# Minibinder substitutions against a bacterial aldo/keto reductase

The target was a bacterial oxidoreductase of the aldo/keto reductase family.

Target sequence: MAGKSTMITLNNGVRMPALGLGVFQSPPEETATAVTTGLQHGYRLIDTAAVHGNEKEVGEGIAASGVDRGEVFVTTKLWLSDFGRDAALRAFAASLGRLGLDHLDMYLLHFPYTSEFGSTVAAYKAAQKLPADRRVRAIGVSKAQWRPSSWWCSWV

Starting binder: QPPIDFDLDARVIAVEPLPDGHVALRVRVYDPRGRSRDYRLEMPEALLRFASRIHAYQLDGQPVFLFQ

This is the structural model for those sequences.
């Protein structure tokens, strides 16, 4: 079955699927069904972000899927407005709360090359100190590339 | 070093229906020099309602693909 094939290994030894479902611009009313459908068809990577406004529905979709949490790789992202030590810690806890999860597989600083370098460094240092029981397996940085994001050509 | 997510220029260049209610997508991914590599991805047709594009990025030089 397609969707759970290739794994990559991160530089800390964590394994991550190379193919998954992103919920960027997914309306909340469709998000839980999309996540459940993807998991039931063999996808194991779910990518969201706090700024998408649909983390709660992602968590509902995971819970409804019948797939064990330990088999699902969940990524979410810290938004720019929450950069800063205390803000980052609160935002992390809020993301877990909305998702209904006790850990993330990956947590990314979302678009860190914008305005506030000092607050970006503080947020990254805070993320490195997230819960002692390893409630985050991997942390990283998500940045804009020199080229736009991909998009579909016409299917025909 | 923590992984850094780099967006890649990726384009769907072919779509082929498969017998089991899936489609195969040929996705061409370009590096910054304009060199390309093709990848074959399979997805269930059931997800086409919810996903209309491919987002590609790389972590530690390894491509990751998201249907979204």
């Amino acid at each position: 079955m397609a969707g759970k094939s290739t794994m990559i290994t991160l530089n800390n030894g964590v394994r991550m699927p190379a193919l998954g479902l992103g919920v960027f611009q997914s309306p909340p009313e469709e998000t839980a069904t999309a996540v459940t459908t993807g998991l039931q068809h063999g996808y194991r990577l779910i990518d969201t972000a706090a700024v998408h406004g649909n983390e709660k529905e992602v968590g509902e979709g995971i819970a409804a899927s019948g797939v064990d949490r330990g088999e699902v790789f969940v990524t979410t992202k810290l938004w720019l407005s929450d950069f800063g030590r205390d803000a980052a810690l609160r935002a992390f806890a809020a993301s877990l709360g909305r998702l209904g999860l006790d850990h993330l597989d990956m947590y990314l600083l979302h678009f860190p090359y914008t305005s506030e370098f000092g607050s970006t460094v503080a947020a990254y240092k805070a993320a490195q100190k997230l819960p002692a029981d390893r409630r985050v397996r991997a942390i990283g940085v998500s940045k804009a590339q020199w080229r736009p994001s991909s998009w579909w050509c016409s299917w025909v | 070093q923590p992984p850094i997510d780099f967006d890649l220029d990726a384009r769907v260049i072919a779509v082929e229906p498969l017998p089991d209610g899936h489609v195969a997508l040929r996705v061409r991914v370009y590096d910054p020099r304009g060199r390309s590599r093709d990848y074959r991805l399979e997805m269930p047709e059931a997800l086409l309602r919810f996903a209309s594009r491919i987002h590609a990025y790389q972590l530690d030089g390894q491509p990751v693909f998201l249907f979204q």

None of these binders was made or tested, so all structures and binding effects are predictions.

## The binder's C-terminal strand and supporting positions

Under Q62L+L66V, predicted interaction with the target was strongly disfavoured. In the binder's C-terminal strand, Q62 had rested on target I8 and hydrogen-bonded to the T9 backbone; leucine kept the packing but had no polar group for the bond. Binder L66 had lain across target G20, G22, L45 and D47, of which the shorter valine reached only D47. The binder shifted, and either loss could have been responsible.

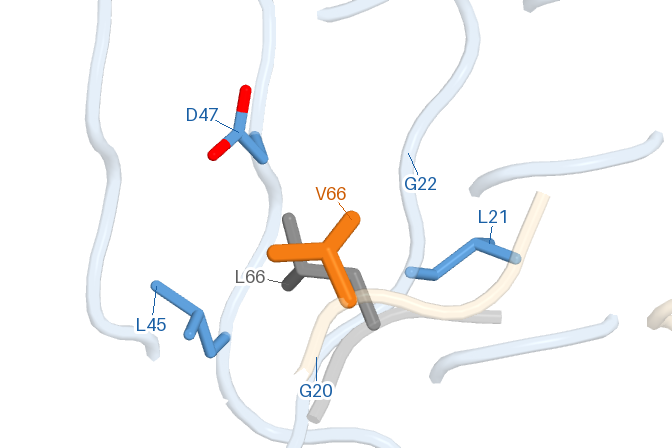
L66V beside target G20, G22, L45 and D47, with the old side chain gray, the new one orange and target residues blue. Dashes in these pictures mark polar contacts in a single prediction; the discussion ignores those that don't recur across predictions.

The V12W+H55S mutant showed reduced binding in the prediction. Binder V12, in the second strand, had leaned on target W152, but the much larger tryptophan found no stable contact. Position 55 had none as either histidine or serine. The binder moved and its P44 left target H41, perhaps because the tryptophan could not fit where valine had sat.

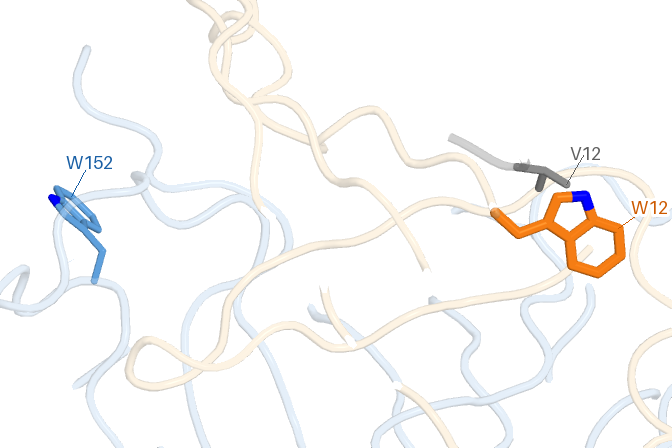
V12W with target W152.

Relative to the incumbent, still the starting design, R53F+A56L+L66F seemed to strongly disfavour predicted complex formation. In the binder's fifth strand, R53 had only grazed target F24, Q25, S150 and W152, and A56 had made no lasting contact, whereas L66 had been well seated. The mutant could not be placed reliably, so no contacts explained the result or singled out a substitution.

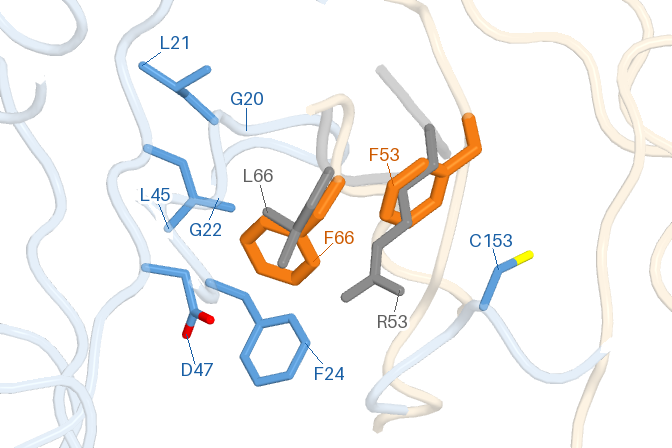
L66F and R53F near target G20, G22, F24, L45 and D47.

In terms of predicted binding, L48M+L66P was a large step backward from the incumbent. Binder position 48, in the helix, had no steady hold on the target before or after. The binder docked differently, with P66 against target I8 and A18, away from the leucine's former site. Proline lacks a backbone NH and suits strands poorly, so it probably disturbed the pairing of binder F65 and F67 with the target backbone.

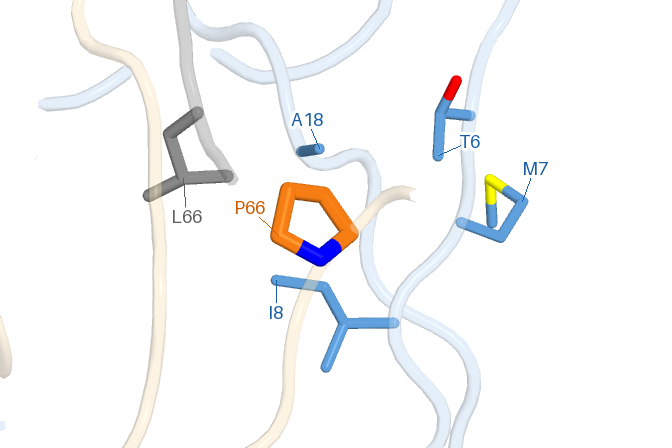
L66P near target I8 and A18, with the old binder laid onto the new pose.

R11M+L48K+Y57F weakened predicted binding. Binder positions 11 and 48 made no persistent target contact in either form. Binder Y57 had brushed target M16, L45 and D47, and phenylalanine, lacking the hydroxyl, lost even that. The pose shifted, with binder L47 leaving target G38 and Y43, but such small local changes did not explain why.

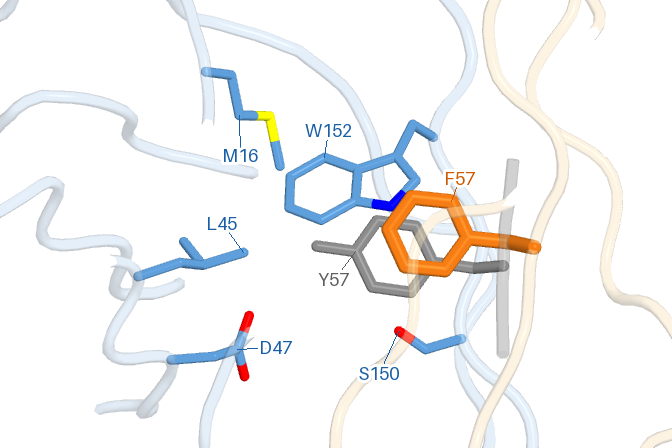
Y57F near target M16, L45 and D47.

## The N-terminal strand and the target's I8–N11 segment

When P3V+F6D+D7E was introduced into the incumbent, predicted binding improved. All three substitutions lay in the binder's first strand. P3 had paired with the backbone of target V141; valine kept that bond, added one to I139 and packed against L10, as suits a strand-favouring residue with a free backbone NH. Binder F6 had hardly reached target K143, whereas aspartate formed a salt bridge with it. Binder D7 had touched target Q145, and the longer glutamate also reached A144 and hydrogen-bonded to the Q145 backbone. Any of these gains could have contributed, and all three substitutions were carried forward in the new incumbent.

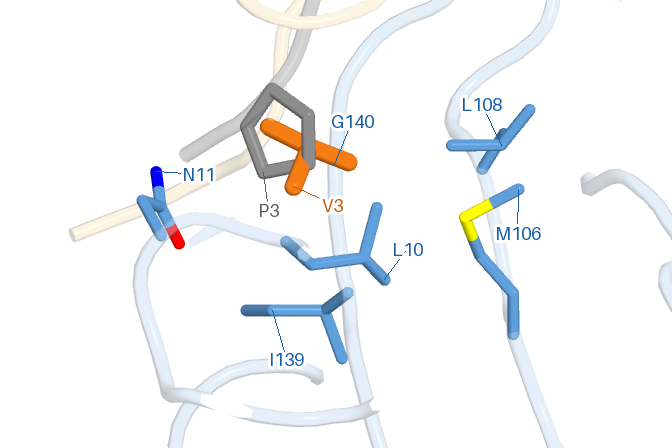
P3V among target L10, N11, M106, L108, I139 and G140.

Under L8F+Q62M, modelled interaction with the target was heavily disfavoured. Binder position 8, in a loop, merely traded a glancing contact with target R147 for one with W151. Methionine at binder position 62 still packed on target I8 but, like leucine earlier, lost the hydrogen bond to the T9 backbone. The binder shifted and its V3 left target L10. The repeated loss suggested that the glutamine amide helped hold the pose, although neither mutant isolated it.

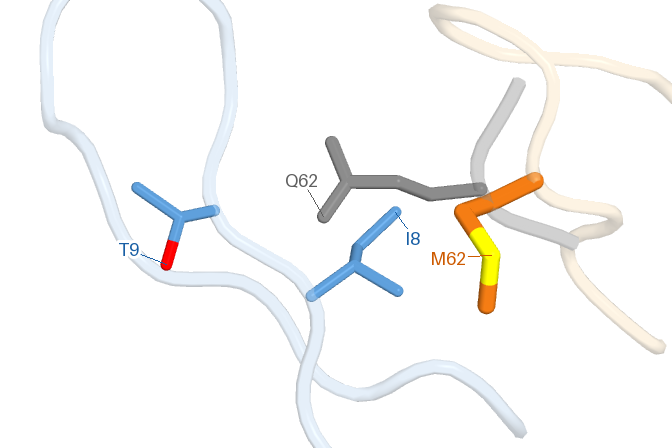
Q62M beside target I8 and T9.

The D5H+D60Q+L66F mutant showed greatly reduced predicted binding. Binder D5 had paired with the backbone of target V141 and K143 and hydrogen-bonded to S142; histidine only skimmed K143. Glutamine at binder loop position 60 turned a faint contact with target N11 into packing and hydrogen bonds. Binder F66 retained target G20, L45 and D47 but lost G22. The pose shifted, and the gain at N11 apparently could not offset the loosened first strand and altered packing.

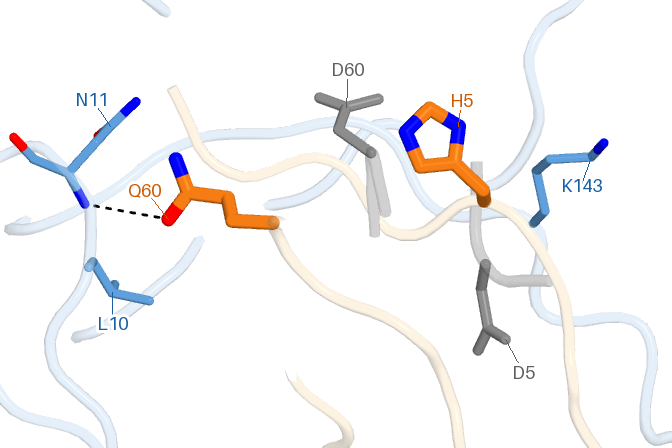
D5H and D60Q with target L10, N11 and K143, with the old binder laid onto the new pose.

Relative to the incumbent, V3I+S52R seemed to leave predicted complex formation essentially unaffected. Isoleucine at binder position 3 kept the packing on target L10 and the V141 backbone bond, though not the bond to I139. In the binder's fifth strand, R52 touched target W151 and hydrogen-bonded to W152 through its backbone, much as serine had. Both positions appeared to tolerate a larger side chain, but the incumbent was retained.

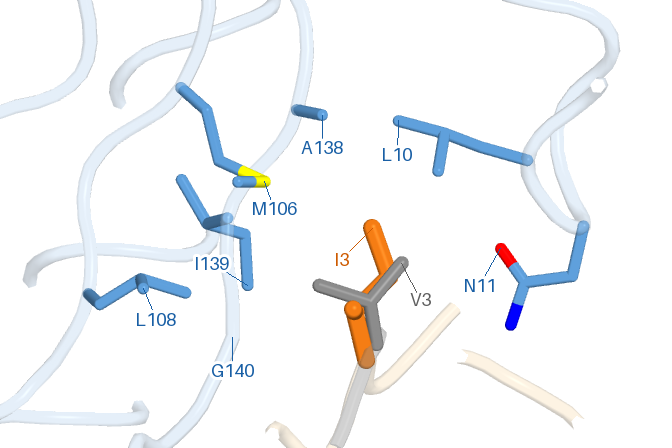
V3I among target L10, M106, L108, I139 and G140.

## The hydrophobic patch at target M16 and the loop after S142

In terms of computed binding, L59V+P63N was a step backward from the incumbent. Binder L59, in the fifth strand, had packed against target I8, L10 and M16, while valine reached only I8. Binder position 63 stayed at the fringe of target I8 and A18. The likeliest reading was that this hydrophobic patch needed the length of leucine, although removing the proline might also have affected the binder's shape.

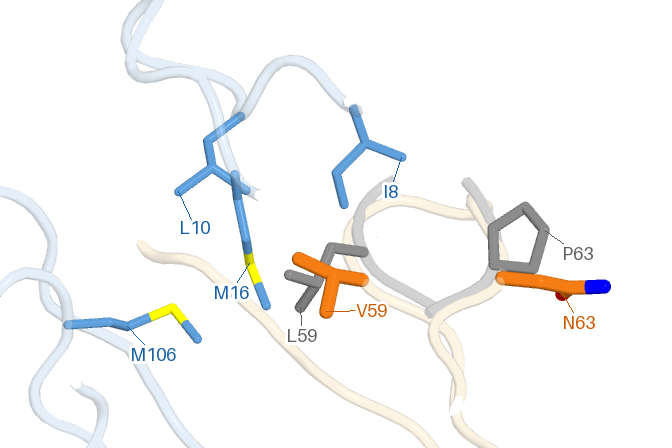
L59V and P63N near target I8, L10, M16 and M106.

L8M+A10E+H55R was predicted to weaken binding. Binder L8, A10 and H55 had made only marginal contact with target R147, S150 and A144, respectively. Afterwards all three positions lay near target R147: M8 formed a backbone hydrogen bond, E10 formed a salt bridge, and R55 brought a positive charge close to it. Repulsion between the arginines may have outweighed the new attractions.

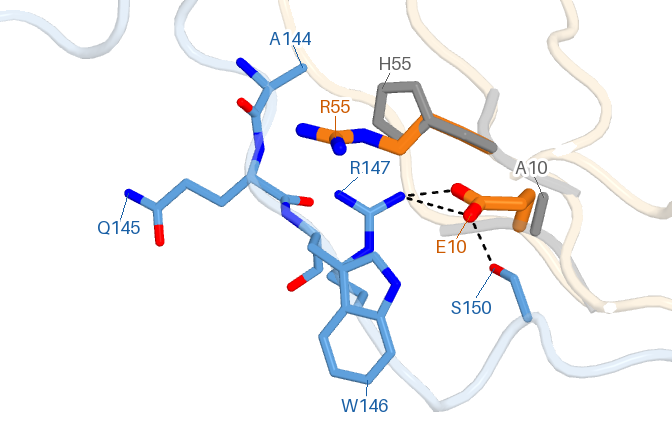
H55R and A10E near target A144, Q145, R147 and S150.

When I4K+E7N+F50L was introduced into the incumbent, modelled binding declined. Binder I4 had rested against target K143, and E7 had engaged A144 and Q145; neither replacement kept a stable contact. A lysine beside target K143 was plausibly a poor electrostatic match. In the binder's helix, F50 had covered target E30, T33 and A34, whereas leucine sat against T37 and H41. The pose shifted and the first strand lost backbone bonds to target I139 and V141, leaving several possible causes.

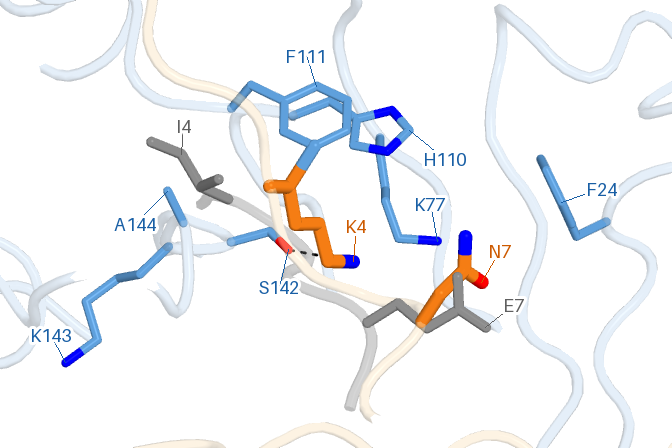
E7N and I4K near target K77, S142, K143 and A144, with the old binder laid onto the new pose.

## The surface around target G20 and D47

Under E7D+L66Y, predicted interaction with the target was sharply disfavoured. Aspartate at binder position 7 preserved the glutamate's contacts and added target R147. Binder Y66 hydrogen-bonded to target D47 and kept G20 and L45, but lost G22. Meanwhile, binder V3 lost its hold on target L10 and I139. Since position 7 looked well satisfied, the bulky tyrosine was the likelier cause, despite its new hydrogen bond.

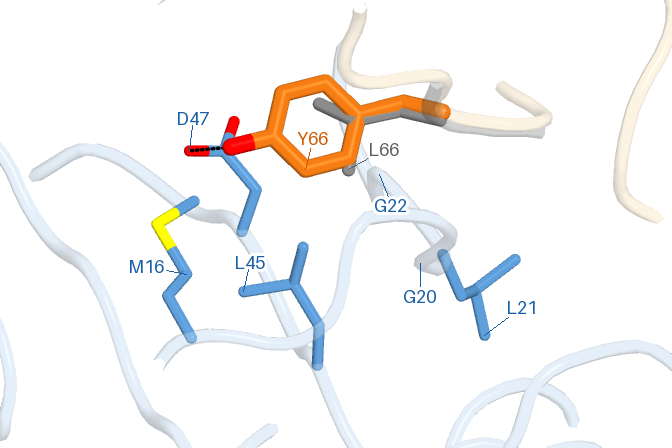
L66Y beside target G20, G22, L45 and D47.

The R11S+I54T+F67K mutant showed far weaker predicted binding. Binder R11 had scarcely met target S149, and I54 had paired with the S150 backbone. Binder F67 had packed against target L19 and Y43 while its backbone bonded to G20 and G22. No trustworthy pose emerged, so the new contacts were unknown. Replacing an aromatic anchor with a charged side chain was a plausible cause, but was not tested alone.

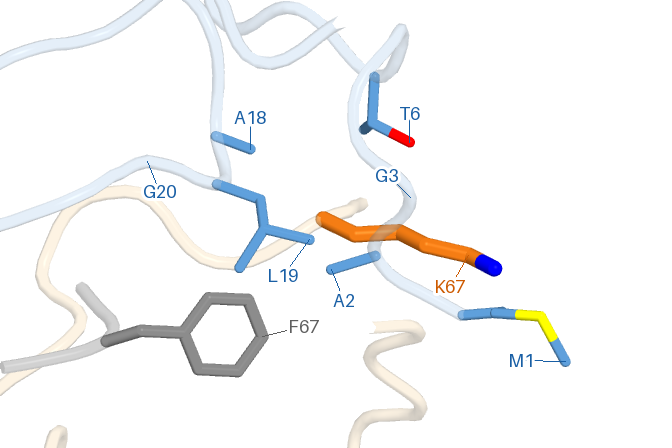
F67K with target A18, L19 and G20, with the mutant laid onto the earlier design's pose.

Relative to the incumbent, D5R+R40H seemed to favour predicted complex formation. Arginine at binder position 5 gave up the aspartate's hydrogen bond to target S142 but, unlike histidine earlier, preserved the backbone pairing with V141 and K143. Its long side chain formed a salt bridge with target D47, despite the nearby positive charge of K77. Binder E7 now hydrogen-bonded to target S142 instead of Q145. In the binder's fourth strand, R40 had only grazed target M1 and A2, and histidine made no stable contact. The salt bridge was the most evident explanation, though not isolated, and both substitutions entered the incumbent.

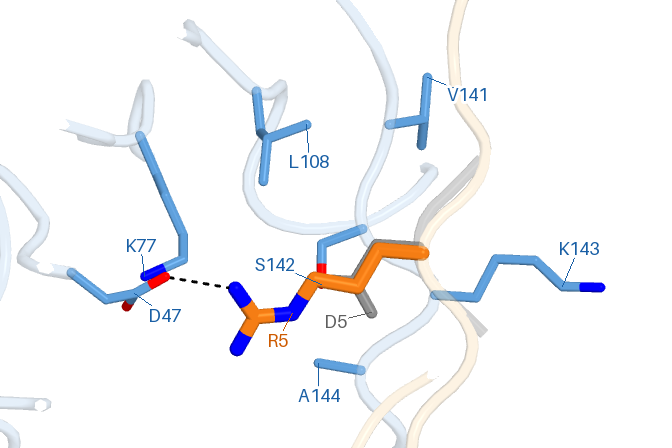
D5R among target D47, K77, V141, S142 and K143.

In terms of predicted binding, P44Y+L66F+Q68L was a step backward from the incumbent. Binder P44 had packed against target H41 and Y43; tyrosine kept the H41 packing and hydrogen-bonded to both, using its backbone for Y43. Leucine at binder position 68 added target F24 to the existing G22 contact. However, binder F66 lost target L21 and G22, and L59 left target I8. The ring at position 66 may have fitted less closely than leucine, though the other substitutions could have shared the cost.

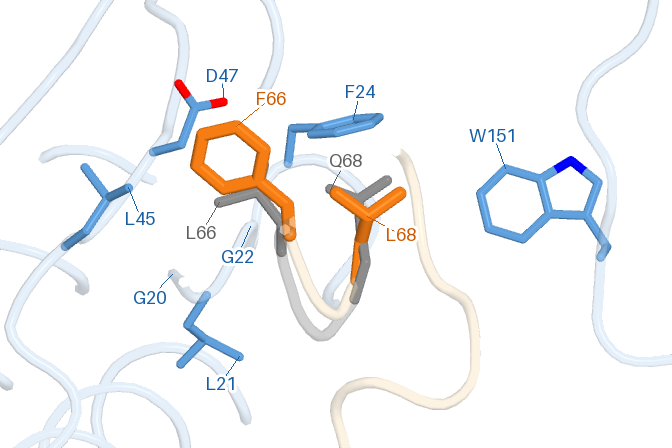
L66F and Q68L beside target G20, L21, G22, F24, L45 and D47.

## The interface as a whole

The best design carried P3V+D5R+F6D+D7E+R40H. It was predicted to bind far better than the starting design, with a confidently modelled interface.

Final binder: QPVIRDELDARVIAVEPLPDGHVALRVRVYDPRGRSRDYHLEMPEALLRFASRIHAYQLDGQPVFLFQ

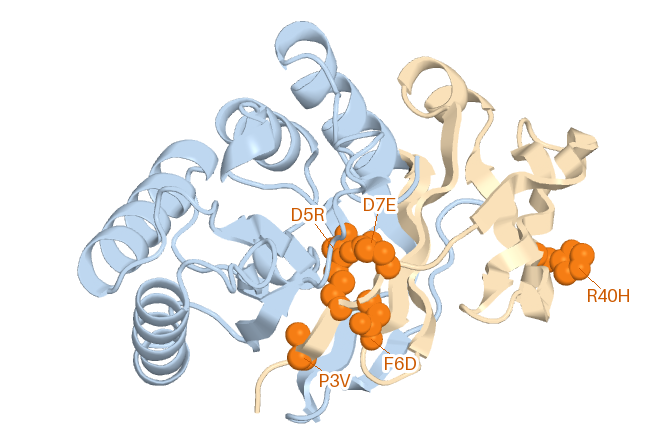
The whole final complex, with the target pale blue, the binder pale orange and the side chains that differ from the start as orange spheres.

The predictions favoured a binder that paired backbone to backbone with two target strands: binder positions 3 and 5 with target I139, V141 and K143, and positions 65 and 67 with A18, G20 and G22. The first strand offered the gains. It suited a branched hydrophobic residue at position 3 against target L10, arginine at 5 reaching D47, aspartate at 6 facing K143, and glutamate at 7 near S142 and A144.

Elsewhere, the predictions favoured keeping binder L59 on target I8, L10 and M16, Q62 bonded to the T9 backbone, and F67 on L19 and Y43. Binder P44, L47 and F50 supplied nonpolar packing along the target's E30–Y43 stretch. Leucine appeared best at position 66, where every mutant with valine, proline, phenylalanine or tyrosine fared worse, though always alongside other substitutions. The predictions also argued against shortening position 59, removing the amide at 62, or placing positive charge at 4, 55 or 67. Extra hydrogen bonds did not rescue mutants that gave up established packing or strand pairing.